# A helical minibinder against a winged helix-turn-helix regulator

The binder covered a helical surface of its target, a bacterial winged helix-turn-helix transcriptional regulator. Leucines and aromatic residues made up much of that surface, with charged side chains among and around them.

Target sequence: MTTKATHSNLDHTLMALADPTRRAILQRLFHGEARVTELAQPFDMSLNAVSKHIRMLERAHLVRRRRSGREHFLSFNPRPFDEAASWLETQRAFWASRLDDLDALLRAEDGAAPKPPVGKRKGRARASR

Starting binder, 89 residues: DEKKKLEEAIKAVIEVLSALINGEDIDEDDLYETMDKFDYMEEVFKKLIKRYESSGKGGKKLKILKELYDNIKELKKLFELLIKKNEEQ

At the start, the binder's first and third helices lay along the target's helical stretch from F81 to E109, and also reached target L14, M15 and A18. Each variant was built on the best design so far, called the template, and compared with it. All structures and binding outcomes here were computed, not measured.

## 1. L68Y

L68Y was predicted to weaken binding. In the binder's third helix, L68 had rested against target F94, W95 and the long side chain of R98. With tyrosine, no reliable placement of the binder emerged. The larger, rigid ring may have been too much for this space. The starting design remained the template.

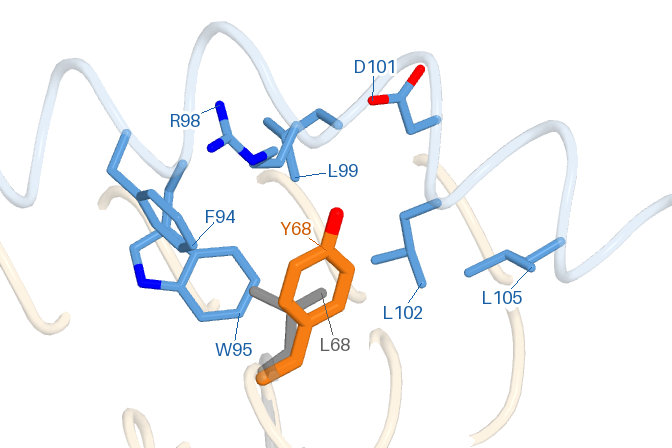
Binder mutation L68Y near target F94, W95 and R98, with the old side chain gray, the new one orange and target residues blue. Throughout, dashed lines are the polar contacts of just the one model drawn; the description keeps to bonds found in a majority of the models.

## 2. L20V

L20V, in the binder's first helix, favored binding in the prediction. The leucine had only grazed target R23, whereas valine settled against target L14. The whole binder shifted: its L17 reached target W87 and its I21 reached target A84 and A85, while its K3 lost a salt bridge to target D100 and its I14 left target Q91. The shorter side chain probably allowed closer nonpolar packing at this end. L20V was carried forward.

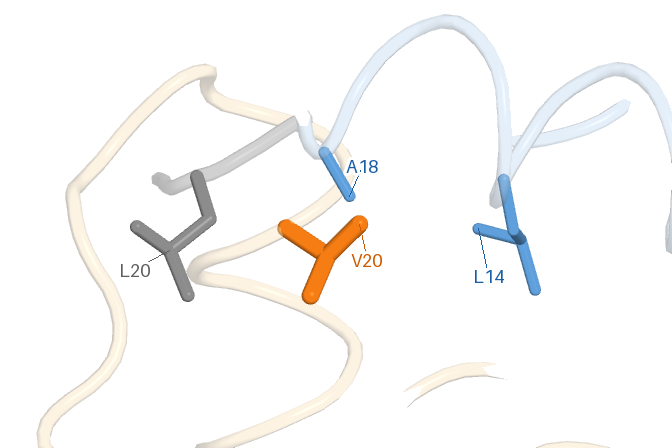
Binder mutation L20V beside target L14 and A18.

## 3. L68Q

Relative to the template, the L68Q variant sharply reduced predicted binding. Leucine's contacts with target F94, W95 and R98 gave way to a complex that could not be modelled with confidence. Glutamine is similar in size, so the likely problem was a polar amide against aromatic rings. Leucine stayed.

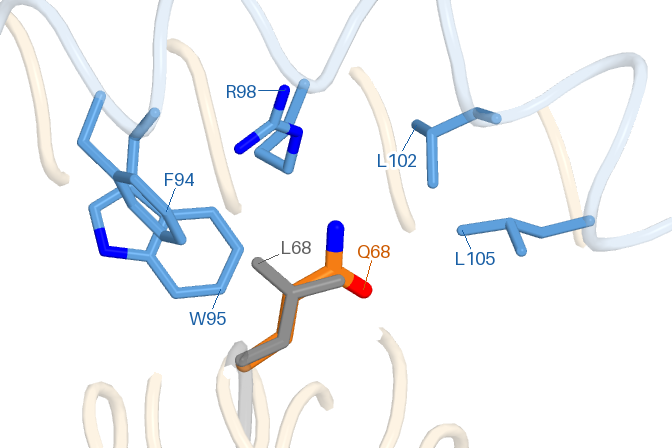
Binder mutation L68Q among target F94, W95 and R98.

## 4. L75S

L75S pushed predicted binding far downward. L75, in the binder's third helix, had leaned on target W87, and the serine variant found no dependable binding position. A small hydroxyl side chain presumably left the tryptophan's broad ring uncovered. The mutation was dropped.

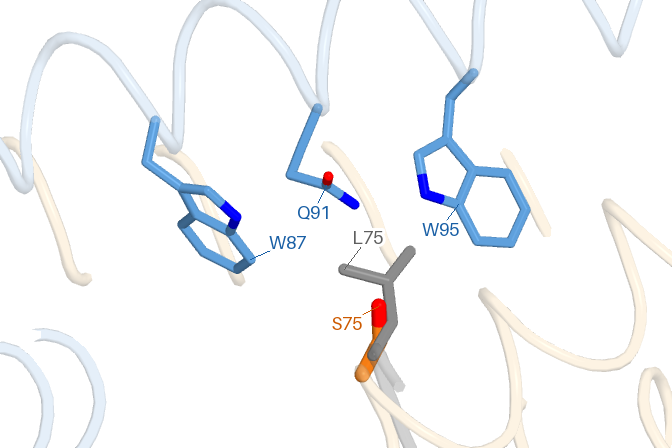
Binder mutation L75S near target W87, Q91 and W95.

## 5. E7D and K61R

Together, E7D and K61R were predicted to weaken binding greatly. In the binder's first helix, E7 had lain against target L99, which the shorter aspartate scarcely reached. In the third helix, R61 kept lysine's contact with target L105, added L102 and formed a salt bridge with E109.

Despite those gains and a few elsewhere, binder L17, V20 and I21 lost contacts with target W87, L14 and A85, respectively. Those had all arrived with L20V, so their loss may explain the decline. Neither mutation could be blamed alone, and neither was kept.

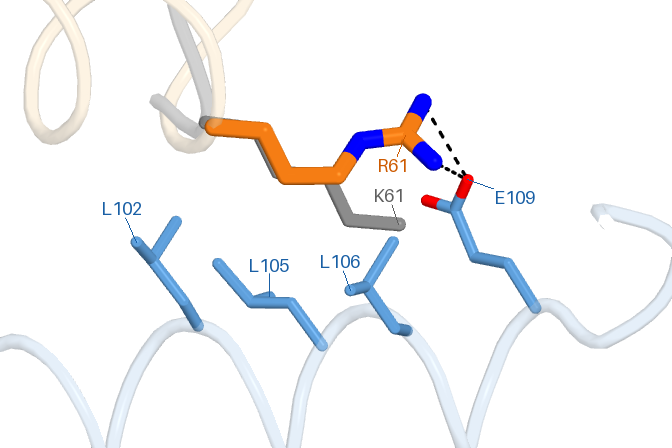
Binder mutation K61R near target L102, L105 and E109, with the old binder laid onto the new pose.

## 6. I14T

I14T, in the binder's first helix, strongly disfavored binding in the model. Threonine touched target R92 just as isoleucine had. Elsewhere a few contacts appeared, while the backbone of binder G23 lost a hydrogen bond to target R23. These changes did not readily explain so large a drop, although threonine offers less nonpolar surface and suits helices less well. The template was unchanged.

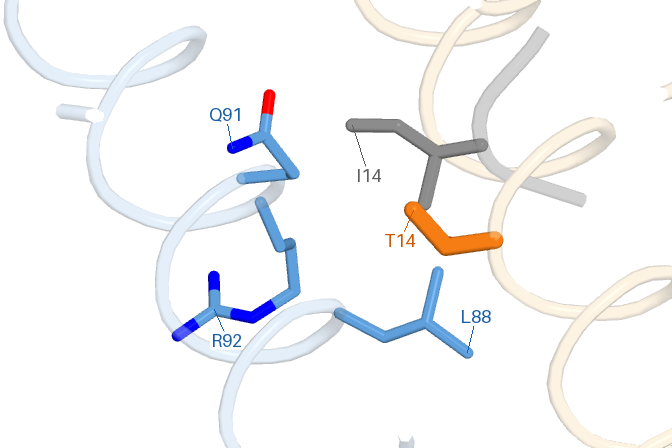
Binder mutation I14T beside target L88, Q91 and R92.

## 7. I14L

What I14L did to predicted binding was improve it. Isoleucine had contacted only target R92, while leucine spread across L88, Q91 and R92. The two are equal in size, but leucine branches farther from the backbone, which probably put its methyl groups within reach of target L88. This variant became the template.

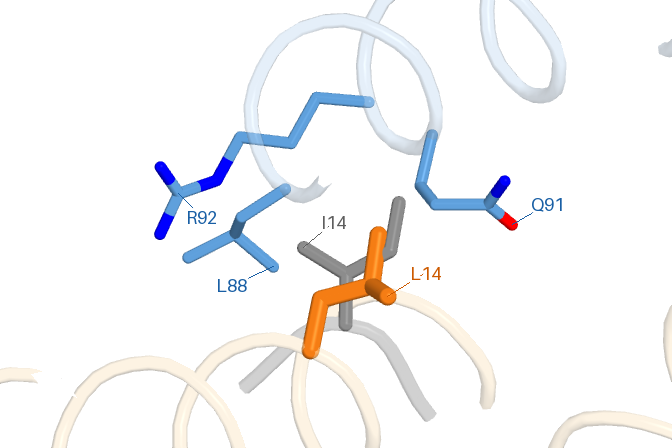
Binder mutation I14L against target L88, Q91 and R92.

## 8. L82E

L82E drove predicted binding steeply downward. Late in the binder's third helix, L82 had nestled against target L14. Glutamate merely brushed target A18, and binder V20 also lost its hold on target L14. A carboxylate beside this nonpolar patch likely disrupted the packing from both helices. Leucine was retained.

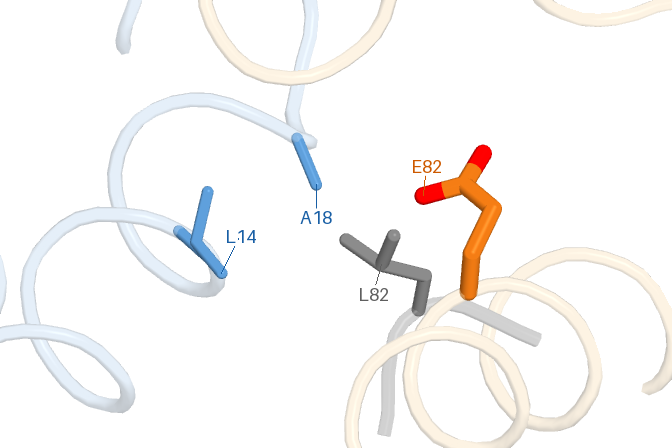
Binder mutation L82E near target L14 and A18.

## 9. L81V

L81V had essentially no effect on predicted binding. Leucine at this third-helix position had touched target D11, and valine touched target M15 instead. One modest contact seemed to stand in for another, suggesting some tolerance of size here. The template kept L81.

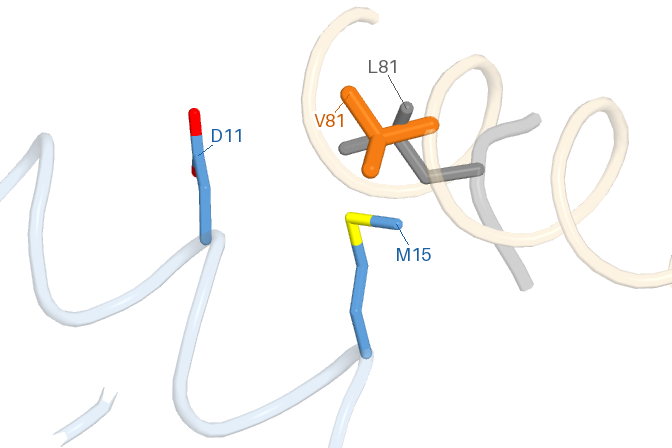
Binder mutation L81V beside target D11 and M15.

## 10. L68N

L68N, in the binder's third helix, heavily disfavored predicted binding. Asparagine still met target W95 and R98 but, unlike leucine, missed F94. Binder K61 lost its salt bridge to target E109 and binder L65 left target L102, although binder R51 and F45 picked up those respective partners. As with glutamine, an amide appeared to be a poor substitute for hydrocarbon beside the aromatic rings. The variant was discarded.

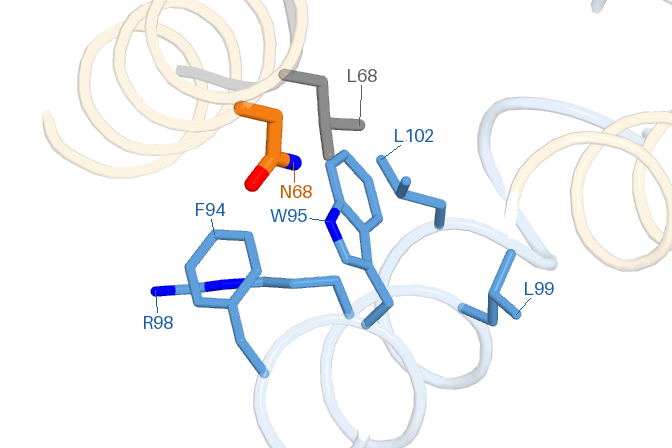
Binder mutation L68N among target F94, W95 and R98.

## 11. K61Q

Compared with the template, K61Q did essentially nothing to predicted binding. Glutamine preserved lysine's contact with target L105 but gave up the salt bridge to E109. Other contacts were traded, with binder F45 replacing binder L65 against target L102, for example. The salt bridge therefore seemed dispensable, perhaps because water competes for charges at the edge of an interface. K61 remained.

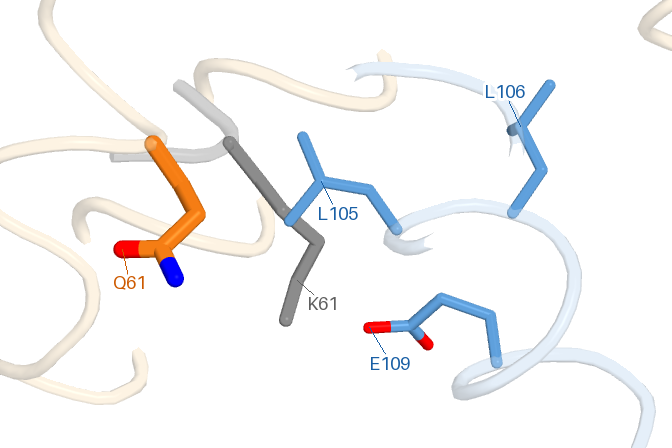
Binder mutation K61Q near target L105, L106 and E109.

## 12. I10Y and Q89R

I10Y with Q89R moved predicted binding downward. In the binder's first helix, tyrosine lay on target W95 as isoleucine had. At the binder's C terminus, Q89 had skimmed target D19, and arginine found no lasting partner. Binder K61 gained target L106, but binder L68 lost target F94. The bulkier tyrosine may have disturbed the packing around target W95, though its effect was not separated from the arginine's. Both were dropped.

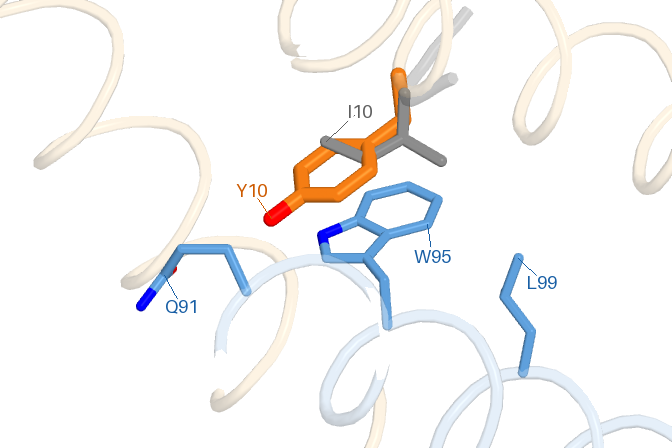
Binder mutation I10Y near target Q91, W95 and L99.

## 13. E7Q and E15S

E7Q and E15S together left predicted binding about the same. Both sat in the binder's first helix. Position 7 stayed in marginal contact with target L99, while serine gave up the salt bridge from E15 to target R92. Binder L82 and K85 also lost contact with target L14 and M15, respectively. Either these losses mattered little or something offset them, and the pair could not show which. The template stood.

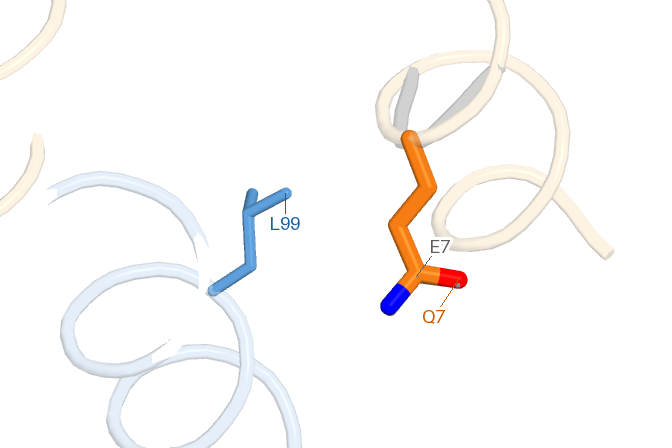
Binder mutation E7Q beside target L99.

## 14. L14Q

L14Q, in the binder's first helix, disfavored binding in the prediction. Glutamine held leucine's contacts with target L88 and R92 but not Q91, and binder L17 newly touched target L88. Together with the threonine and isoleucine results, this suggested that the position rewarded both reach and nonpolar character, and glutamine supplied only the reach. Leucine stayed.

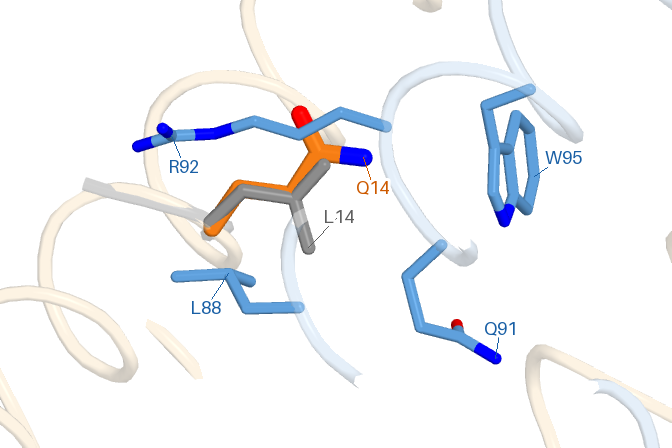
Binder mutation L14Q against target L88, Q91 and R92.

## 15. L68V and E74M

The variant carrying L68V and E74M, both in the binder's third helix, reduced predicted binding. Valine kept target W95 and R98 but exchanged F94 for L102. Methionine reached target W87, whereas glutamate had hardly met target H7.

The wider interface also rearranged. Binder F45 moved from target W95 to L102, binder L14 left target Q91, and binder K61 lost its salt bridge to target E109. Valine may have been too short to fill leucine's place, but the mutations were not tested separately. Neither was carried forward.

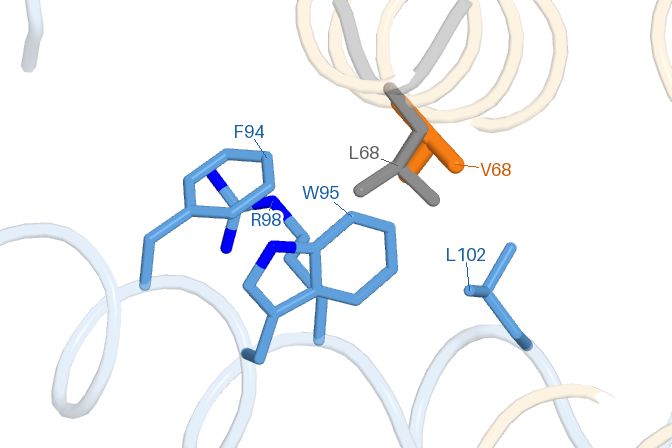
Binder mutation L68V near target F94, W95, R98 and L102, with the old binder laid onto the new pose.

## 16. K3V and E7R

K3V with E7R pushed predicted binding upward. Near the start of the binder's first helix, valine kept lysine's contact with target D103 and added L99. Arginine lay along target L99, which glutamate had only grazed, and formed a salt bridge with target D100. Better cover of the leucine and a complementary charge could both have helped, so the credit belonged to the pair. Both were kept.

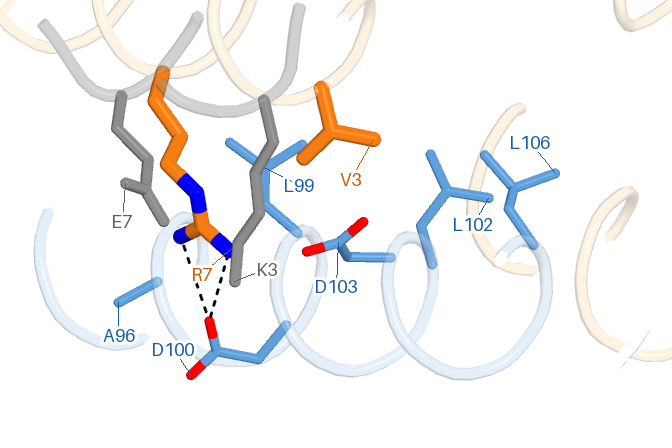
Binder mutations K3V and E7R near target L99, D100 and D103.

## The resulting design

The best design combined K3V, E7R, I14L and L20V. It was predicted to bind far better than the starting design, and its interface was modelled with confidence.

Final binder: DEVKKLREAIKAVLEVLSAVINGEDIDEDDLYETMDKFDYMEEVFKKLIKRYESSGKGGKKLKILKELYDNIKELKKLFELLIKKNEEQ

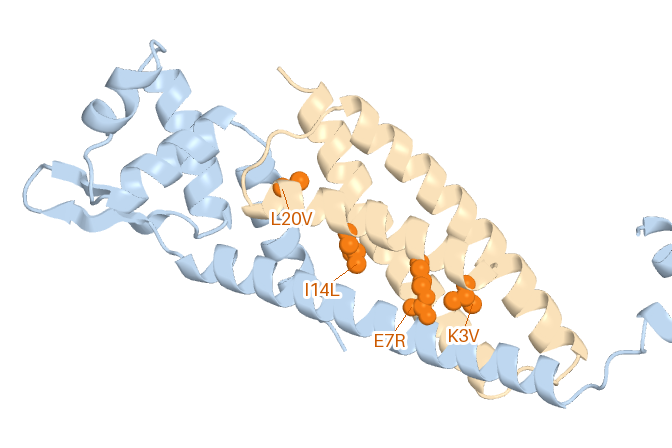
The whole final complex, with the target pale blue, the binder pale orange and side chains that differ from the start as orange spheres.

## What the target wanted from a binder

The predictions favored a continuous strip of well-fitted aliphatic side chains. At its center, binder L68 met target F94, W95 and R98, and binder L75 covered target W87. Leucine did best at binder position 14, spanning target L88, Q91 and R92. At one end, compact V20 and L82 of the binder closed over target L14. At the other, binder V3 and R7 were favored as a pair, covering target L99 and placing a positive charge beside target D100.

The predictions disfavored polar or charged replacements at binder positions 14, 68, 75 and 82, as well as tyrosine at 68. Valine at 68, tyrosine at 10 and the E7D and K61R combination also fared poorly, though only in double mutants. Binder positions 61 and 81 were more forgiving, and variants lacking the salt bridge to target E109 or R92 held level. Overall, the predictions favored fitting the nonpolar core first and matching charges around it second.